The target was a bacterial antibiotic biosynthesis monooxygenase.

Target sequence: MQMIVYLYRWKIKAGKELQFEENWSIVTEAILDQCGSYGSRLHRSAQGEYLGYAQWPDQLTREKCELDASVQDARVLMRDAIEFSYEDDLLEIRSDYLVHQLHVSP

Starting minibinder sequence: QPTEADLPPRLRRRNELMRRIQRFFVRALLRRRGEEVEAVDEEEIEELEEDLEEAIEEDPRYFRGPDFGGQLARELRDAVEVYRQAQ

This is the structural model for those sequences.
């Protein structure tokens, strides 16, 4: 059983950055609560592009994740903020020296 | 800075499809909330459904799971039903 990582990169429509971040957070909390992910992190580069890092216990757990209707509007508004998406990457962790930290929910 | 035109053709097609679907989803959301929106003709809806089926066959992993491509076939079906039921 192999833990997996997805990396996502997006270009966000000018002026819709807050819309993207707020709705990404709502959707991400639902994923944590409903689907058994190992969490994720949203990043913004110096050039203003966004990168998402997400960990899952395995591919099947991710693929079985179905979010209920309570977050459908947030999913729509999150996607609406995207100008375009780059190719996502499915990764295998080969070494891990990250220091684990607890964060207050966004 | 790379632009969308620099992406492989498959990814450009996927992004174009996603934008078409998101425009419809936004219209459906706004209509459900009581706002006036431009009507979408049935031919456009049929084309979205057909193009999504083709895209899923081409890249099935992208359309599974909880993120942007995931659940999209179900979500499109539901949005179409809601859109058609609105007065």
């Amino acid at each position: 059983m192999q833990m997996i990582v997805y990396l996502y990169r997006w270009k966000i429509k000018a002026g819709k950055e807050l819309q993207f971040e707020e709705n990404w957070s709502i959707v991400t909390e639902a994923i944590l609560d409903q689907c058994g992910s190992y969490g994720s992190r949203l990043h913004r580069s110096a050039q203003g592009e966004y990168l998402g890092y997400a960990q899952w216990p395995d591919q099947l757990t991710r693929e079985k994740c179905e979010l209920d209707a309570s977050v459908q509007d947030a999913r729509v508004l999150m996607r609406d903020a995207i100008e375009f998406s780059y190719e996502d990457d499915l990764l295998e962790i080969r070494s891990d020296y990250l220091v684990h930290q607890l964060h207050v929910s966004p | 800075q790379p632009t969308e035109a620099d992406l492989p053709p498959r990814l450009r097609r996927r992004n174009e499809l996603m934008r078409r679907i998101q425009r419809f989803f936004v219209r459906a959301l706004l209509r459900r909330r009581g706002e006036e929106v431009e009507a979408v003709d049935e031919e456009e809806i049929e084309e979205l459904e057909e193009d999504l089926e083709e895209a899923i066959e081409e890249d099935p992993r992208y359309f599974r799971g909880p993120d942007f491509g995931g659940q999209l076939a179900r979500e499109l079906r539901d949005a179409v039903e809601v859109y058609r039921q609105a007065q």

All structures and outcomes here were computed rather than measured, and remain unverified predictions.

The thing to know about the first mutant, p.Asn15Gln/p.Arg33Glu, is that it greatly weakened predicted binding. In the binder's first helix, Asn15 had touched target Phe84 and hydrogen-bonded to the target's Ser85 backbone, while Arg33 had formed a salt bridge with target Asp73. The mutant could not be placed reliably. A longer amide or charge repulsion could each have been responsible, and the starting design remained the incumbent.

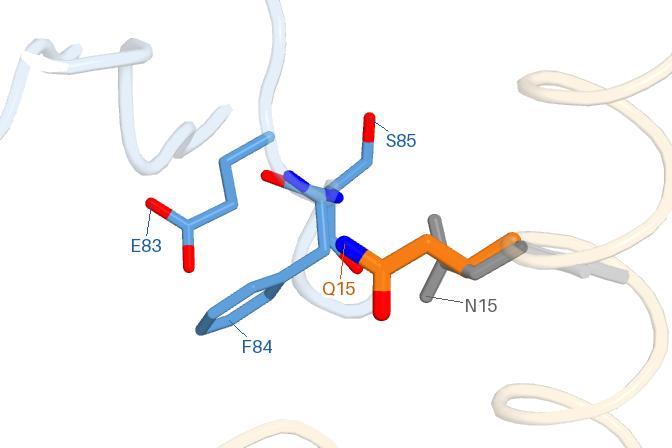
Binder p.Asn15Gln is overlaid on the earlier pose near target Glu83, Phe84 and Ser85, with the old side chain gray, the new one orange and target residues blue. Dashes in these pictures mark polar contacts in a single prediction; some don't hold up in repeat predictions, and the text doesn't count them.

On the next prediction, p.Val26Phe left binding about the same. Val26, in the first helix, had rested against target Asp80, and the larger ring also reached target Leu77. The added hydrophobic contact brought no evident benefit, and valine stayed.

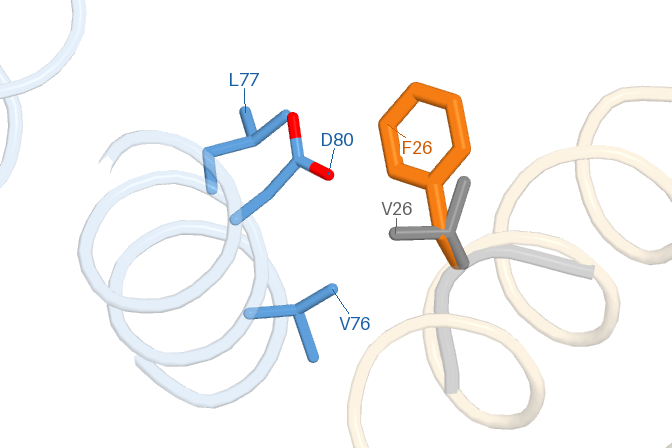
Binder p.Val26Phe is shown with target Val76, Leu77 and Asp80.

Put simply, p.Glu75Lys was predicted to stick about as tightly as the incumbent. Lysine in this third-helix position still touched target Gln72 but gave up the salt bridges to target Arg75 and Arg79. New contacts elsewhere, including binder Leu29 with target Leu77, may have compensated. Glutamate was retained.

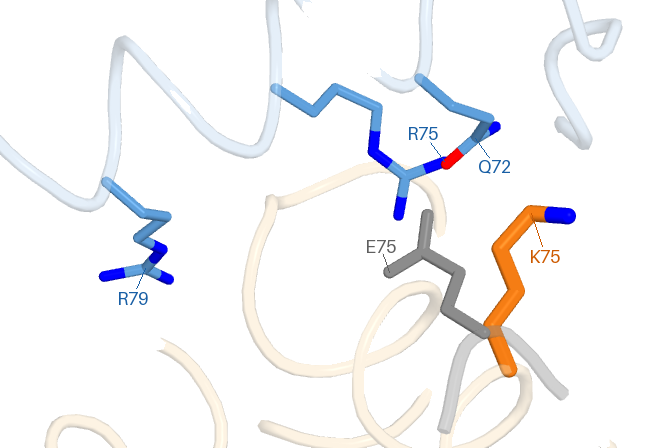
Binder p.Glu75Lys is shown with target Gln72, Arg75 and Arg79.

Comparing p.Arg74Lys with the incumbent gave a tie in predicted binding. Arg74, in the third helix, had hydrogen-bonded to the backbone of target Leu67. Lysine preserved the charge but found no lasting partner, suggesting that the bond was dispensable.

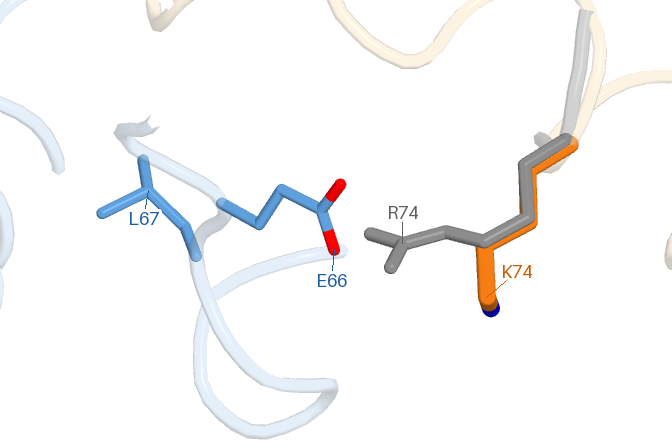
Binder p.Arg74Lys is shown with target Glu66 and Leu67.

The p.Arg74Ser mutant showed essentially unchanged predicted binding. Serine dropped the same hydrogen bond and the charge as well, so neither length nor charge seemed necessary here. The incumbent kept arginine.

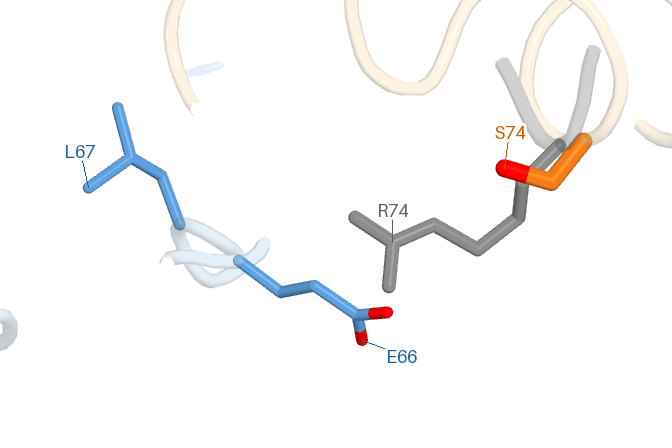
Binder p.Arg74Ser is shown with target Glu66 and Leu67.

For p.Leu29Arg, the predicted outcome was a large loss of affinity. Leu29, in the first helix, had lain against target Asp73 and Val76, and the mutant yielded no dependable pose. Despite the nearby acid, this site probably needed a nonpolar side chain to cover the valine.

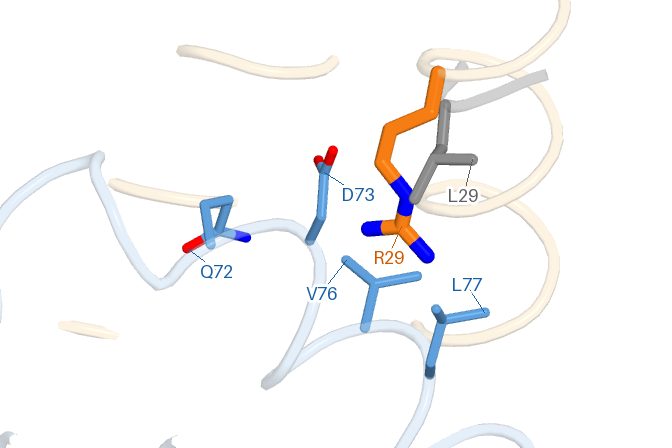
Binder p.Leu29Arg is overlaid on the earlier pose near target Gln72, Asp73, Val76 and Leu77.

The main finding for p.Asn15His/p.Arg61Glu was a much weaker predicted interaction. His15 still touched target Phe84, but its hydrogen bond went to the target backbone at Glu83 instead of Ser85. In a binder loop, Glu61 lost arginine's contact with target Leu90. The salt bridge from binder Arg14 to target Glu87 also disappeared. Neither mutation could be blamed alone, and both were discarded.

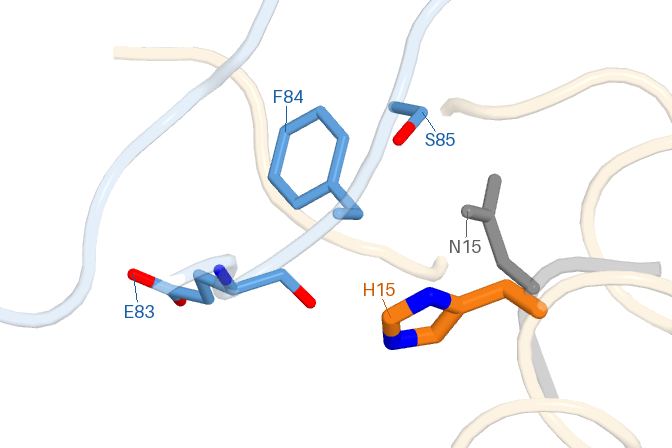
Binder p.Asn15His is shown with target Glu83, Phe84 and Ser85.

By prediction, p.Asp67Leu/p.Phe68Val made binding stronger. Loop residue Asp67 had hydrogen-bonded to target Tyr8 and paired with target Arg62. Leucine instead nestled against target Tyr8, Trp10 and Met78, keeping the backbone bond to target Arg75. Val68, in the third helix, retained phenylalanine's contacts with target Trp10, Arg79 and Ile82, but lost target Met78 and the backbone bond to Arg79. Removing a charge from these largely nonpolar surroundings may have helped, although the mutations were not separated. This mutant became the incumbent.

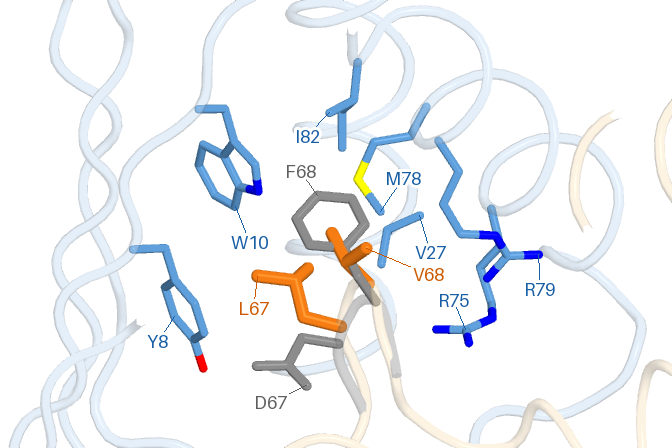
Binder p.Asp67Leu/p.Phe68Val is shown with target Tyr8, Trp10, Arg75, Met78, Arg79 and Ile82.

In short, p.Asn15Phe was predicted to hold the target far less tightly. The ring spread over target Ile82, Glu83 and Phe84 but could not hydrogen-bond to the Ser85 backbone. Binder Arg14 and Gln22 also lost polar contacts. This isolated mutation suggested that asparagine's compact amide mattered more than added surface, consistent with both earlier replacements.

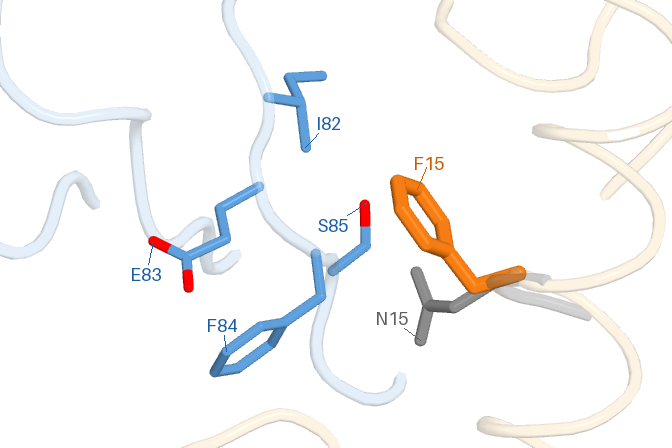
Binder p.Asn15Phe is shown with target Ile82, Glu83, Phe84 and Ser85.

Between p.Leu67Glu/p.Gly70Glu and the incumbent, predicted binding favored the incumbent by a wide margin. The pose shifted, and Glu67 left the nonpolar patch to sit beside the like-charged target Glu63. Glu70, in the third helix, lost glycine's backbone bond to target Arg75. Either added acid could have disrupted the fit.

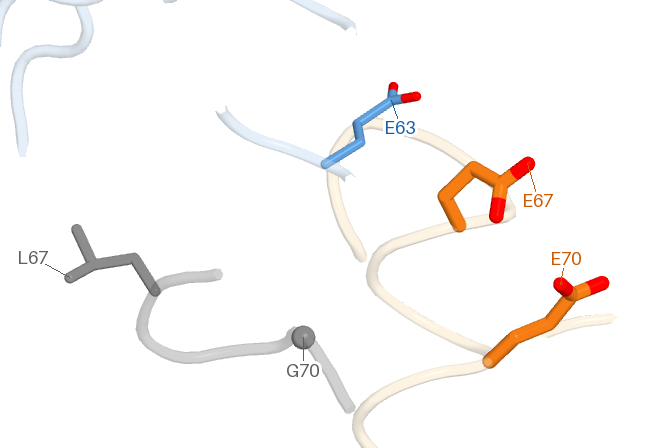
Binder p.Leu67Glu/p.Gly70Glu is shown near target Glu63, with the old binder overlaid on the new pose.

The p.Gly65Tyr/p.Glu75Gln mutant showed reduced predicted binding. Loop residue Gly65 had only grazed the target, whereas tyrosine pressed against target Tyr8 and Arg62, and binder Leu67 lost its own contact with Tyr8. Gln75 exchanged the salt bridges for a hydrogen bond to target Arg79 and contact with target Gln72. Crowding or lost charge pairing might have explained the decline, and neither mutation was kept.

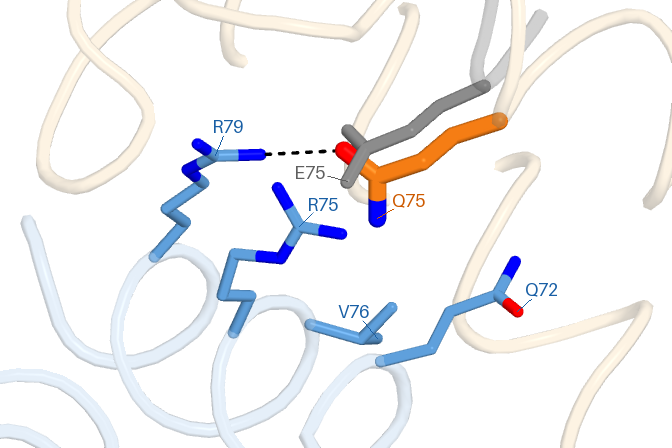
Binder p.Glu75Gln is shown with target Gln72, Arg75, Val76 and Arg79.

For p.Arg19Ser, the prediction was no real change in affinity. Arg19 had reached from the first helix to the backbone of target Glu83, while the short serine made no stable contact. That hydrogen bond appeared optional, though arginine stayed.

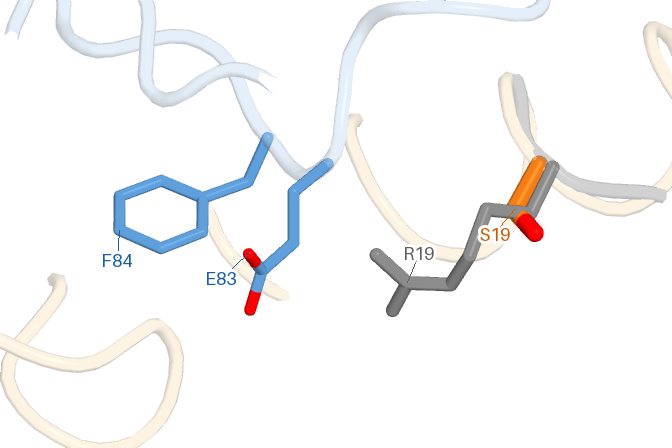
Binder p.Arg19Ser is shown with target Glu83 and Phe84.

The point to note about p.Leu11Phe is that it weakened the modelled interaction. Both side chains touched target Glu87 from the first helix, but with phenylalanine, binder Arg10 and Arg14 lost their salt bridges to it, and Arg14 turned to target Asp88. The bulkier ring probably disturbed this charged cluster, and leucine was retained.

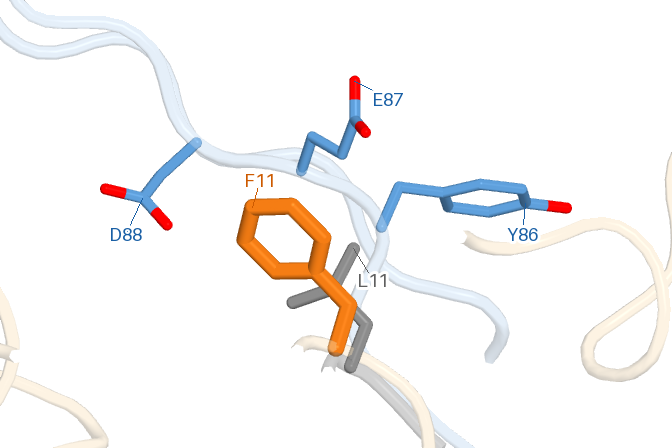
Binder p.Leu11Phe is shown with target Tyr86, Glu87 and Asp88.

According to the prediction, p.Leu67Gly made binding stronger. Glycine surrendered the contacts with target Tyr8, Trp10 and Met78 and the backbone bond to target Arg75, merely brushing target Arg62. Meanwhile, binder Gln71 gained a hydrogen bond to target Arg79, binder Leu72 met the same arginine, and binder Arg74 met target Glu66. A smaller, more flexible residue may have let the third helix settle better, so filling the nonpolar patch was apparently unnecessary. This mutant became the incumbent.

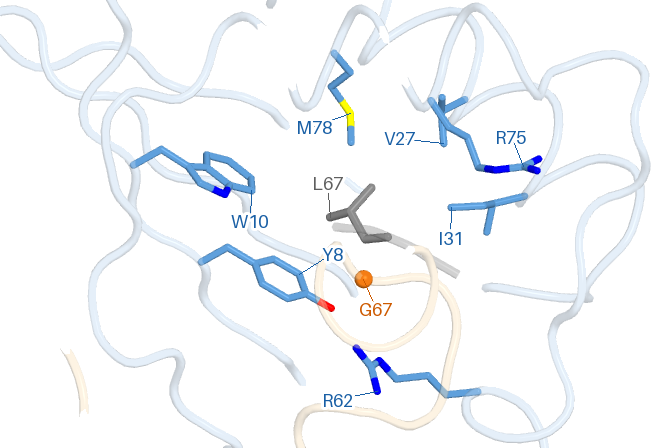
Binder p.Leu67Gly is shown with target Tyr8, Trp10, Arg62, Arg75 and Met78.

Simply put, p.Glu75Gln, now tried alone, was predicted to stick far less tightly. The neutral amide lost the salt bridges to target Arg75 and Arg79 and scarcely reached either. Because lysine had been tolerated in the starting design, the acid's importance seemed to depend on context, perhaps growing with the changes at binder positions 67 and 68. Glutamate stayed.

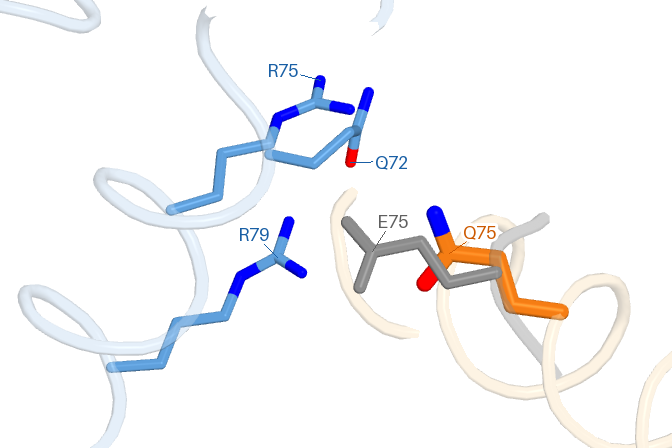
Binder p.Glu75Gln is shown with target Gln72, Arg75 and Arg79.

Setting p.Gln1Asn against the incumbent produced a draw in predicted binding. The shorter amide lost the hydrogen bond to the backbone of target Gln47. At a probably mobile chain end, that bond seemed to matter little, and the mutation was not adopted.

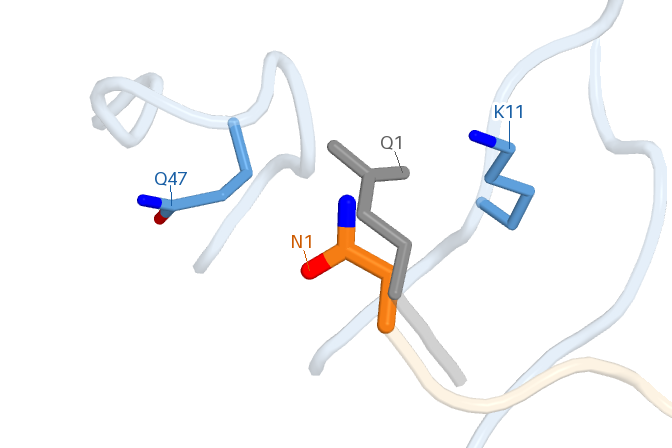
Binder p.Gln1Asn is shown with target Lys11 and Gln47.

The p.Pro2Ala/p.Asp41Glu mutant showed about the same predicted binding. Ala2 settled against target Tyr86, which proline had only skimmed, while neither acid at loop position 41 engaged the target. Both sites looked peripheral, and the incumbent stood.

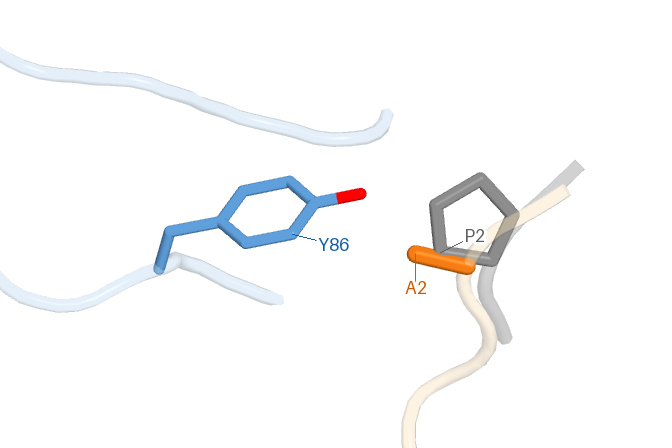
Binder p.Pro2Ala is shown with target Tyr86.

For p.Tyr62Phe, predicted affinity was essentially unchanged. Either ring at this loop position made only glancing contact with target Asp88, so the hydroxyl apparently contributed little. Tyrosine remained.

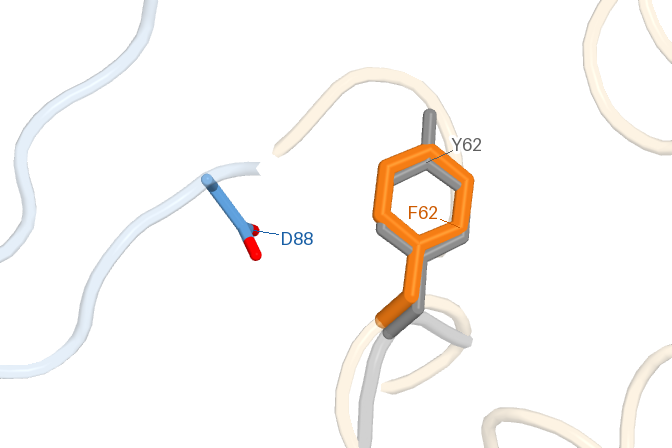
Binder p.Tyr62Phe is shown with target Asp88.

What mattered about p.Glu50Arg/p.Arg61Glu was that it weakened the predicted interaction. Position 50, in the second helix, had no sustained target contact before or after. Arg61 had by now paired with target Asp88 as well as touching target Leu90, and glutamate did neither. That made position 61 the likelier cause, although it was never mutated alone. Neither mutation was kept.

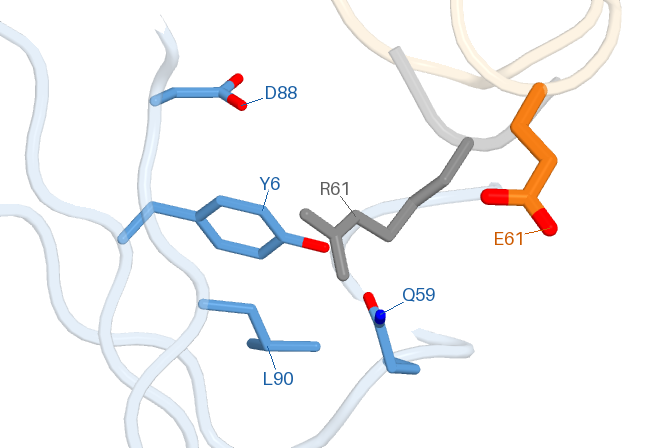
Binder p.Arg61Glu is shown with target Tyr6, Gln59, Asp88 and Leu90.

The best design overall carried p.Asp67Gly/p.Phe68Val. It was predicted to bind far better than the starting design, with a confidently modelled interface.

Final sequence: QPTEADLPPRLRRRNELMRRIQRFFVRALLRRRGEEVEAVDEEEIEELEEDLEEAIEEDPRYFRGPGVGGQLARELRDAVEVYRQAQ

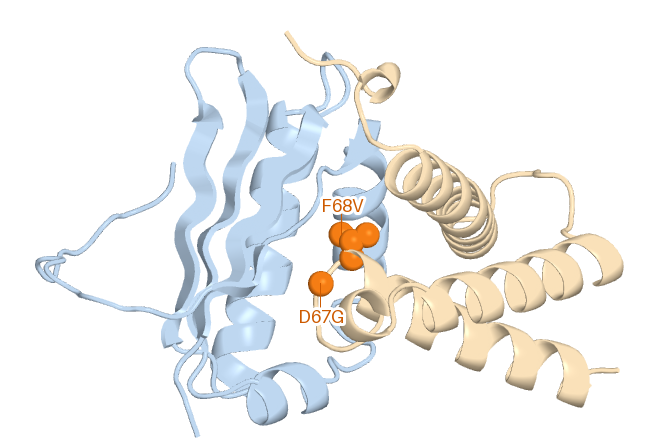
The final complex is shown with the target pale blue, the binder pale orange and the side chains that differ from the start as orange spheres.

Along the binder's first helix, the predictions favored asparagine at 15 for the target's Ser85 backbone, leucine at 29 against target Val76, and leucine at 11 beside the salt bridges from binder Arg10 and Arg14 to target Glu87. Arginines at 32 and 33 faced target Asp73, though their individual worth was not established.

Further along the binder, the predictions favored glycine at 67, tested alongside valine at 68, and glutamate at 75 to meet target Arg75 and Arg79 in that setting. Arginine at 61 probably suited target Asp88 and Leu90. Binder Pro66 lay against target Ile31 and Trp56 but went untested.

The predictions argued against aromatic bulk at binder positions 11 and 15, arginine at 29, a neutral amide at 75 and, less certainly, acids at 61, 67 and 70. Positions 1, 2, 19, 26, 41, 62 and 74 tolerated the replacements tried. Overall, they favored well-placed polar contacts and a small, flexible residue before the third helix over simply adding side-chain surface.